# Antibody swaps around a tryptophan on a Paraburkholderia peptide synthase

A tryptophan, with its broad indole ring, marked the helical site where an antibody Fv met its target: a siderophore-related non-ribosomal peptide synthase from Paraburkholderia, or possibly one domain of it. All structures and binding outcomes here were computed, not measured.

Target sequence: MNGEVTELRDHAFARAAEANAHKDAESTELSAAIRCEAATRARVAISHQRLLRQRALVHGLAVGGVDQSFARHCLQGLEDSFHALSLIWEMRLHKLDALLDSEAR

Starting Fv: VH: QVQLVQSGGGLVQPGGSLRVSCAASGFPFMLYYMDWVRQAPGKGFEWVGRSKPGFINPTTEYAASVRGRFTISRHTSEDLLYLELNTVKTEDTAVYFCARAPTEYTLSRKRILGFDIWGQGTMVTVSS VL: DIQMTQSPSSVSASVGDRVIITCRASQGINSYLAWYQQKPGRAPRLLIYDASTLQSGVPSRFSGRGSGTEFTLTINSLQPEDFATYYCQQLYSTPLTFGGGTKVEIK

In silico complex, binder last:
Amino acid sequence: MNGEVTELRDHAFARAAEANAHKDAESTELSAAIRCEAATRARVAISHQRLLRQRALVHGLAVGGVDQSFARHCLQGLEDSFHALSLIWEMRLHKLDALLDSEAR
Amino acid sequence: QVQLVQSGGGLVQPGGSLRVSCAASGFPFMLYYMDWVRQAPGKGFEWVGRSKPGFINPTTEYAASVRGRFTISRHTSEDLLYLELNTVKTEDTAVYFCARAPTEYTLSRKRILGFDIWGQGTMVTVSS
Amino acid sequence: DIQMTQSPSSVSASVGDRVIITCRASQGINSYLAWYQQKPGRAPRLLIYDASTLQSGVPSRFSGRGSGTEFTLTINSLQPEDFATYYCQQLYSTPLTFGGGTKVEIK
Repeated sequence: MNGEVTELRDHAFARAAEANAHKDAESTELSAAIRCEAATRARVAISHQRLLRQRALVHGLAVGGVDQSFARHCLQGLEDSFHALSLIWEMRLHKLDALLDSEAR
Repeated sequence: QVQLVQSGGGLVQPGGSLRVSCAASGFPFMLYYMDWVRQAPGKGFEWVGRSKPGFINPTTEYAASVRGRFTISRHTSEDLLYLELNTVKTEDTAVYFCARAPTEYTLSRKRILGFDIWGQGTMVTVSS
Repeated sequence: DIQMTQSPSSVSASVGDRVIITCRASQGINSYLAWYQQKPGRAPRLLIYDASTLQSGVPSRFSGRGSGTEFTLTINSLQPEDFATYYCQQLYSTPLTFGGGTKVEIK
């Protein structure tokens, strides 16, 4: 006469196992998003450094009265790359924040 | 080489407006939390608000005491952080600091580690 | 809002003394606490973050302990350059809040 109680316990165990598996999957997705944001953030930092060096080069050529047209063309390319990379980083930051909000309750 | 250099401030009448600026150099500005903190003469610190990391229109957060009166913004391409003080009160008299806050992500939350770089401070005096 | 209560408000000490400053949070803040040093007319300097992690360039005579609601800053063997005001700050949630400060003075 304890079949109903045994079935309720079995269903509760199954629900707990499903909840643990779901939580593990979310943690794996979150861990990947953390690494993805960090990697892109590092690329933005490198791109920013290159941009600053190229700006200094253009400035130095201008002060020295040297033709700066090629250096300015390269600067525009670096600015375009920094802009694109920054947009990608911001998208990854927002995904990471969304995952943290759902994880935190 | 990494630094925050402030400008602006000064004397303003109650109800008036002014801007305090903070120029970042030597680090990728958009990647960091940038906060404003104030210290009234002879007193401790009060957090004013923050500009969150971002590229297009980074979001902000404000202390209740200044919400609706102060505006924090960034000029991302020039690495400038602004604090616009509007409808000022005598209670707003303080030295205003900008500060950089590194972020750490864990599996449980995003967190701020502390203010590792500070601007030199800008005095704002609200007086008739 | 999380209130930070700092004690003592001041301490008179001599060079070579050990100084202990306590900071208490009105609710649990894990280890999300920083300590700052401020000299008159200057911006604060970060000493310790994460309750116990020493910031780069800070002398090892400074140490931090604690978690939850109770935190201490210890200055082992006080030096002449350590006379300043010290503040704790919680970074658990906004609004970020500071302790009232502890002024360390020459005895």

HC and LC denote the antibody's heavy and light chains, and numbering runs sequentially along each chain. Initially, CDR-H1 and CDR-H2 surrounded the tryptophan, target W89, while CDR-H3 reached target I34, D97 and L100. Each variant was compared with the parent, the best design up to that point.

## HC A101G

HC A101, in CDR-H3, made no steady contact with the target. Predicted binding was greatly diminished by glycine, and the variant had no reliable pose. The alanine may have supported the loop from within.

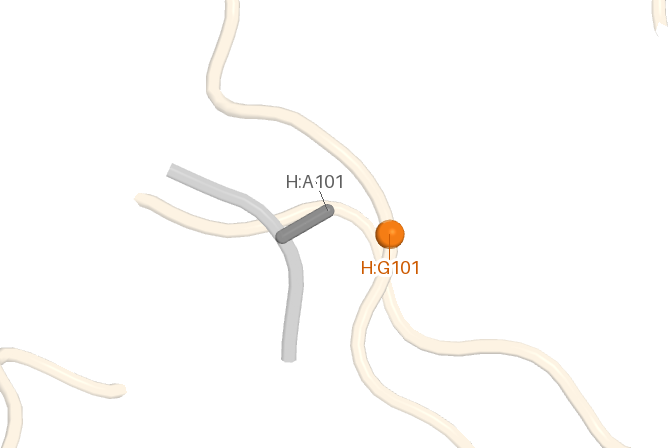
HC A101G, with no target residue near enough to draw; close-ups show old side chains in gray, new ones in orange and target residues in blue. In every panel, a dashed line is a polar contact in that particular model; the text follows the consensus of the predictions, so the two can differ.

## HC L31M

HC L31, in CDR-H1, packed against target R41, V44 and W89. The consequence of methionine was weakened predicted binding. Those partners remained, while contacts elsewhere were both gained and lost. A flexible, unbranched chain may have fitted less snugly than leucine.

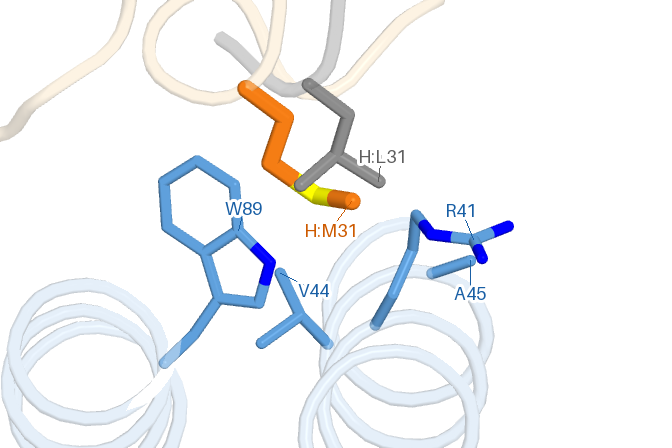
HC L31M with target R41, V44, A45 and W89.

## HC R109F

HC R109, in CDR-H3, only grazed target L100. With phenylalanine, the binder ended up binding worse in the model. The ring found no steady partner, while HC Y105 lost target I34 and HC L107 lost target L30. The arginine perhaps helped position the loop.

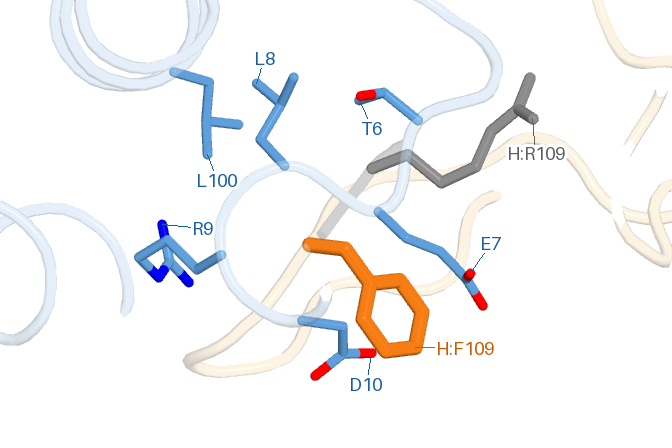
HC R109F with target T6 through D10 and L100.

## HC M30Y

HC M30, in CDR-H1, lay against target V44, F82, S86 and W89. Under this swap, the modelled interface became neither stronger nor weaker. The pose shifted, and tyrosine touched target V44, H48 and W89. New CDR-H2 contacts may have offset losses in CDR-H1.

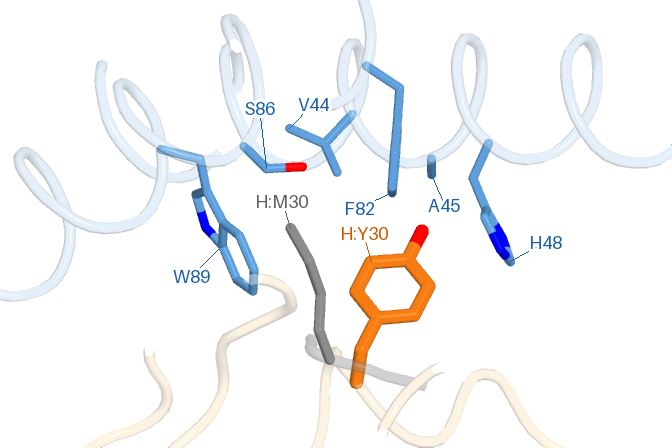
HC M30Y with target V44, H48, F82, S86 and W89.

## HC L31I

Isoleucine replaced the leucine resting on target R41, V44 and W89. Predicted binding was essentially unaffected. The same partners remained, suggesting that another branched aliphatic residue of equal size could do the job.

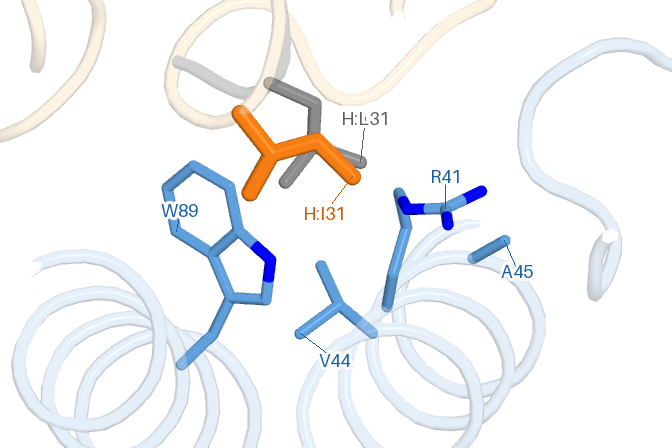
HC L31I with target R41, V44, A45 and W89.

## HC F55V

HC F55, in CDR-H2, contacted target H83, S86, L87 and E90, with a backbone hydrogen bond to E90. Valine strengthened predicted binding, and this variant became the parent. It gave up target H83 but reached W89 and kept the hydrogen bond. The smaller side chain probably let the loop settle closer to the tryptophan.

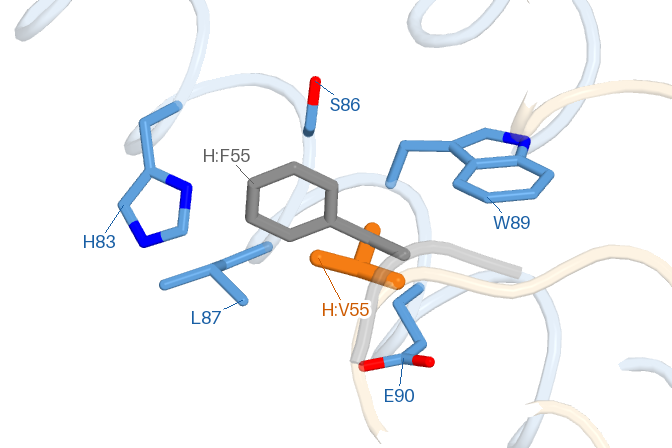
HC F55V with target H83, S86, L87, W89 and E90.

## HC L31Y

This swap put an aromatic ring where leucine met target R41, V44 and W89. The binder ended up with far worse predicted binding. Tyrosine traded target V44 for A45, hydrogen-bonding to its backbone, and the pose shifted. HC M30 lost target W89, and HC P28 lost target A45 and H48. The ring was probably too bulky, and new polar contacts to target D97 did not compensate.

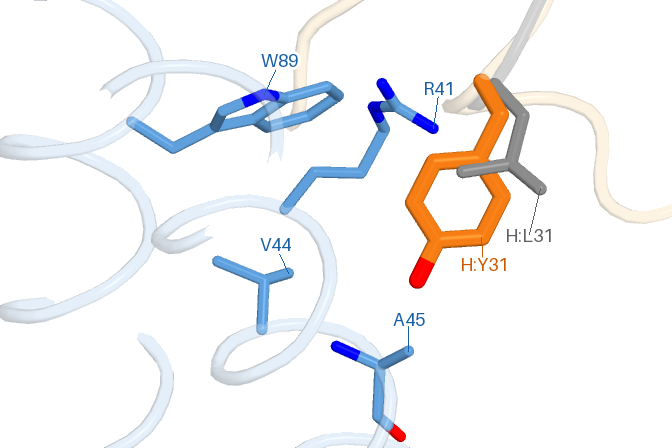
HC L31Y with target R41, V44, A45 and W89, the parent overlaid on the new pose.

## HC V55I

HC V55 nestled against target S86, L87, W89 and E90. Under isoleucine, the modelled interface became weaker. The backbone hydrogen bond survived, but packing against target W89 and E90 did not. As valine also outperformed phenylalanine, space here appeared tight.

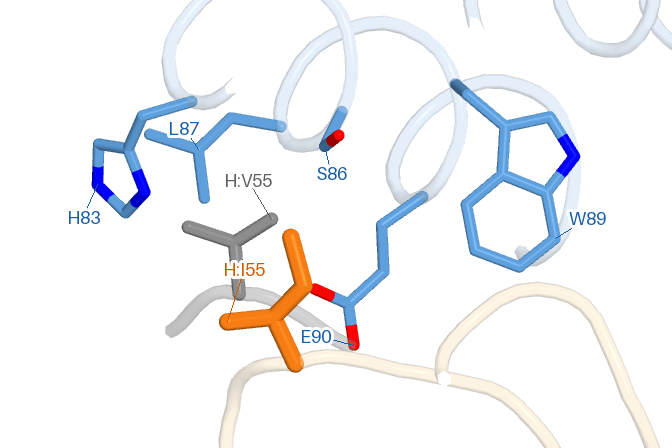
HC V55I with target H83, S86, L87, W89 and E90.

## HC P53N

HC P53, in CDR-H2, touched target W89. Predicted binding was enhanced by asparagine, and the swap joined HC F55V in the parent. The new residue reached target L93 as well as W89. HC P28 gained target F82 and HC Y105 hydrogen-bonded to target D97, although HC I56 lost target L87. Removing proline's backbone constraint may have let the loop seat better.

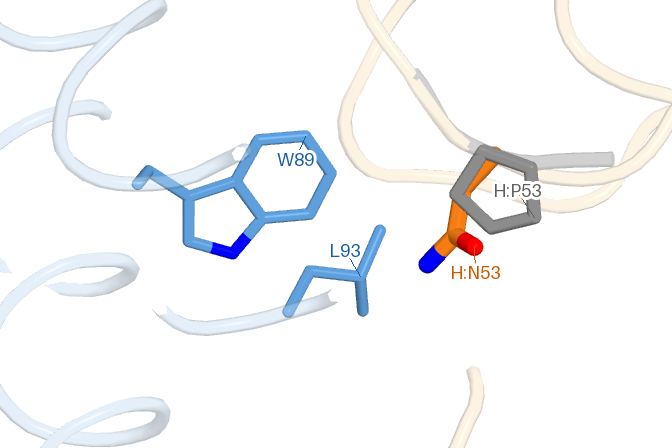
HC P53N with target W89 and L93.

## HC A101G in the updated parent

HC A101 still had no steady target partner. The consequence of glycine was again greatly weakened predicted binding. It made no steady contact either, and the Fv adopted a different pose. The result in both backgrounds suggested a structural role for the alanine's methyl group.

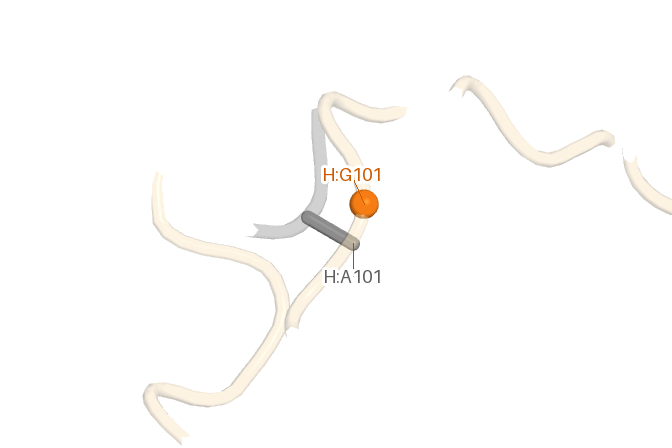
HC A101G, the parent overlaid on the new pose, with no target residue near enough to draw.

## HC G54P

HC G54, in CDR-H2, brushed target W89, E90 and L93. With proline, the binder fared far worse in the prediction, and no dependable pose emerged. Glycine allows backbone angles that proline forbids, and this turn may have needed them.

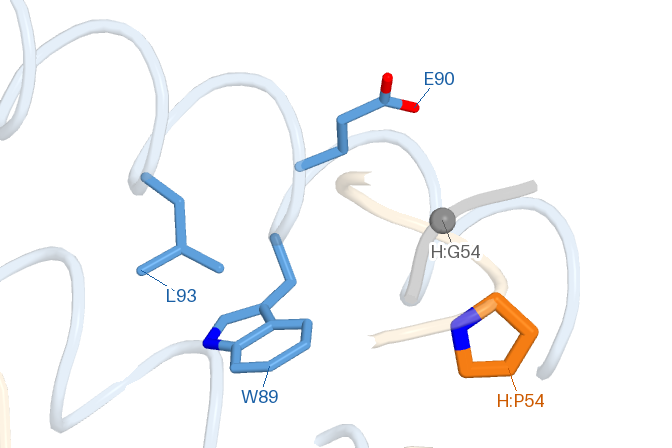
HC G54P with target W89, E90 and L93.

## HC K110P

HC K110, in CDR-H3, formed a salt bridge with target D97. Under proline, the modelled interface became weaker. The bridge vanished, proline merely skimmed target L100, and HC Y105 lost target I34. The missing charge, a distorted loop or both could have been responsible.

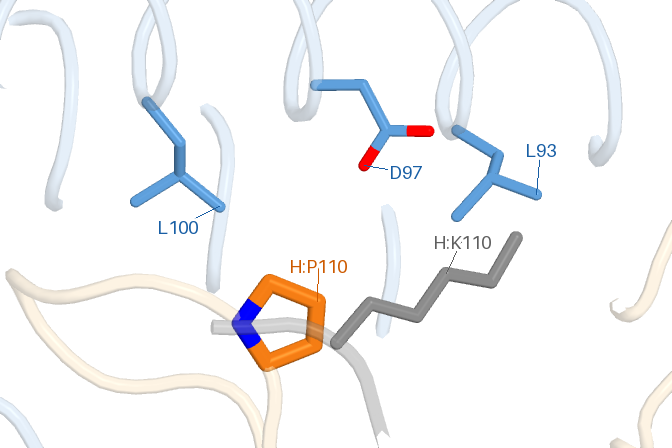
HC K110P with target L93, D97 and L100.

## HC T106S

HC T106, in CDR-H3, lightly touched target I34 and L100. Predicted binding was about unchanged by serine. The same faint contacts persisted, so threonine's extra methyl group apparently contributed little.

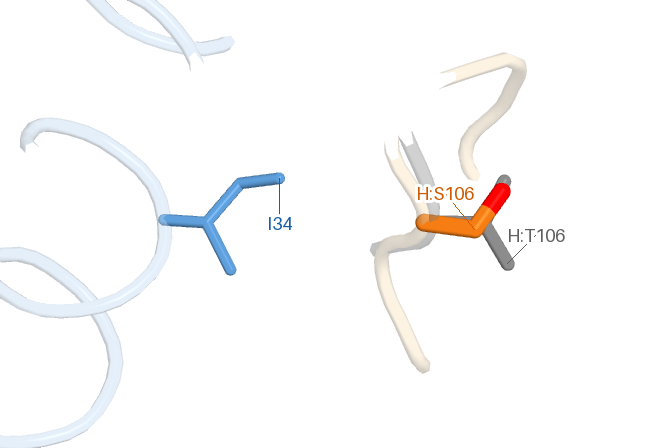
HC T106S with target I34.

## HC M30L

In this parent, HC M30 leaned on target F82 and W89. Leucine preserved predicted binding. It kept both partners and added target S86; like tyrosine, it pointed to a tolerant position. The salt bridge from HC K110 to target D97 was among the contacts lost, suggesting that it was not indispensable.

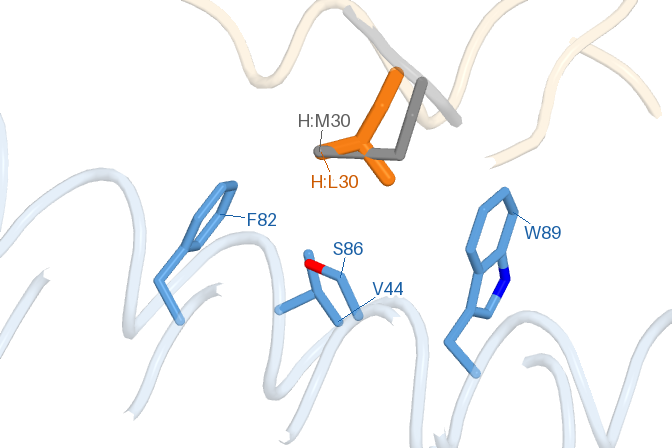
HC M30L with target V44, F82, S86 and W89.

## HC Y105F

HC Y105, in CDR-H3, packed against target I34, E37, L93, L96 and L100 and hydrogen-bonded to D97. With phenylalanine, the binder was predicted to bind about as well as before. The packing remained without the hydrogen bond, so the ring seemed to matter more than the hydroxyl.

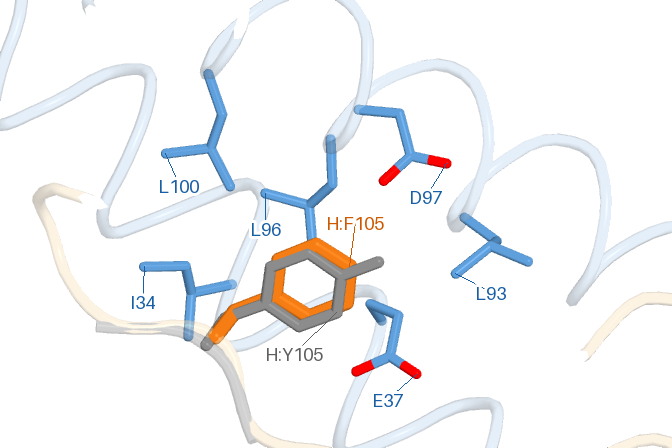
HC Y105F with target I34, E37, L93, L96, D97 and L100.

## LC S31R

LC S31, in CDR-L1, had no steady target contact. Under arginine, the modelled interface became neither stronger nor weaker. The pose shifted and HC P28 lost target A45, but the arginine found no lasting partner, which probably explained its small effect.

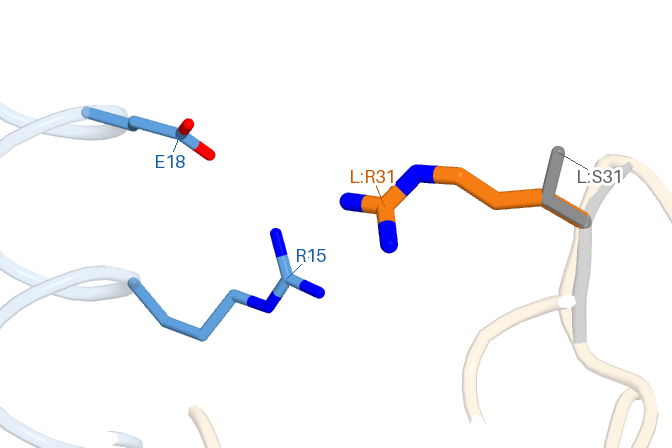
LC S31R with target R15 and E18, the parent overlaid on the new pose.

## The resulting design

The best design carried HC F55V and HC P53N. Its predicted binding was far better than that of the starting Fv, and its interface was modelled with confidence.

Final Fv: VH: QVQLVQSGGGLVQPGGSLRVSCAASGFPFMLYYMDWVRQAPGKGFEWVGRSKNGVINPTTEYAASVRGRFTISRHTSEDLLYLELNTVKTEDTAVYFCARAPTEYTLSRKRILGFDIWGQGTMVTVSS VL: DIQMTQSPSSVSASVGDRVIITCRASQGINSYLAWYQQKPGRAPRLLIYDASTLQSGVPSRFSGRGSGTEFTLTINSLQPEDFATYYCQQLYSTPLTFGGGTKVEIK

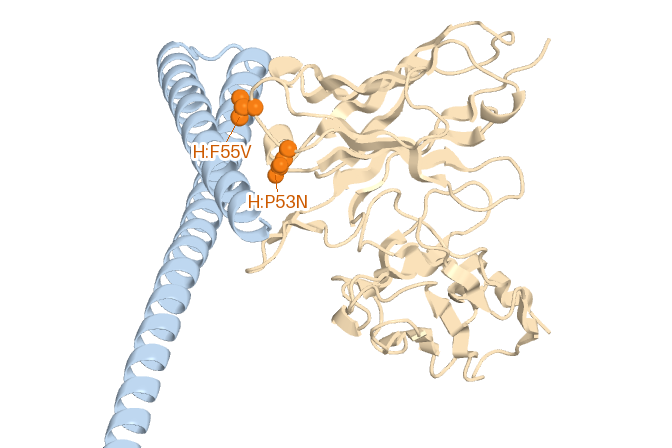
The final complex, with the target in pale blue, the binder in pale orange and the changed side chains as orange spheres.

## What the target wanted from a binder

The predictions favored close packing around target W89, with the HC carrying the interface. That meant compact valine at HC 55, asparagine over proline at HC 53, and branched leucine or isoleucine at HC 31. HC 30 accepted methionine, leucine or tyrosine. The backbone at HC 55 and 56 hydrogen-bonded to target E90, and HC P28 rested on target A45, H48 and F82.

In CDR-H3, either tyrosine or phenylalanine at HC 105 suited the largely hydrophobic patch around target I34, L93, L96 and L100. HC L107 covered target L30 and S31, and HC K110 paired with target D97.

The predictions disfavored side chains larger than valine at HC 55, methionine or tyrosine at HC 31, and proline at HC 54 or 110. They also favored keeping HC A101, G54 and R109, which had little or no target contact but probably helped shape the binding loops.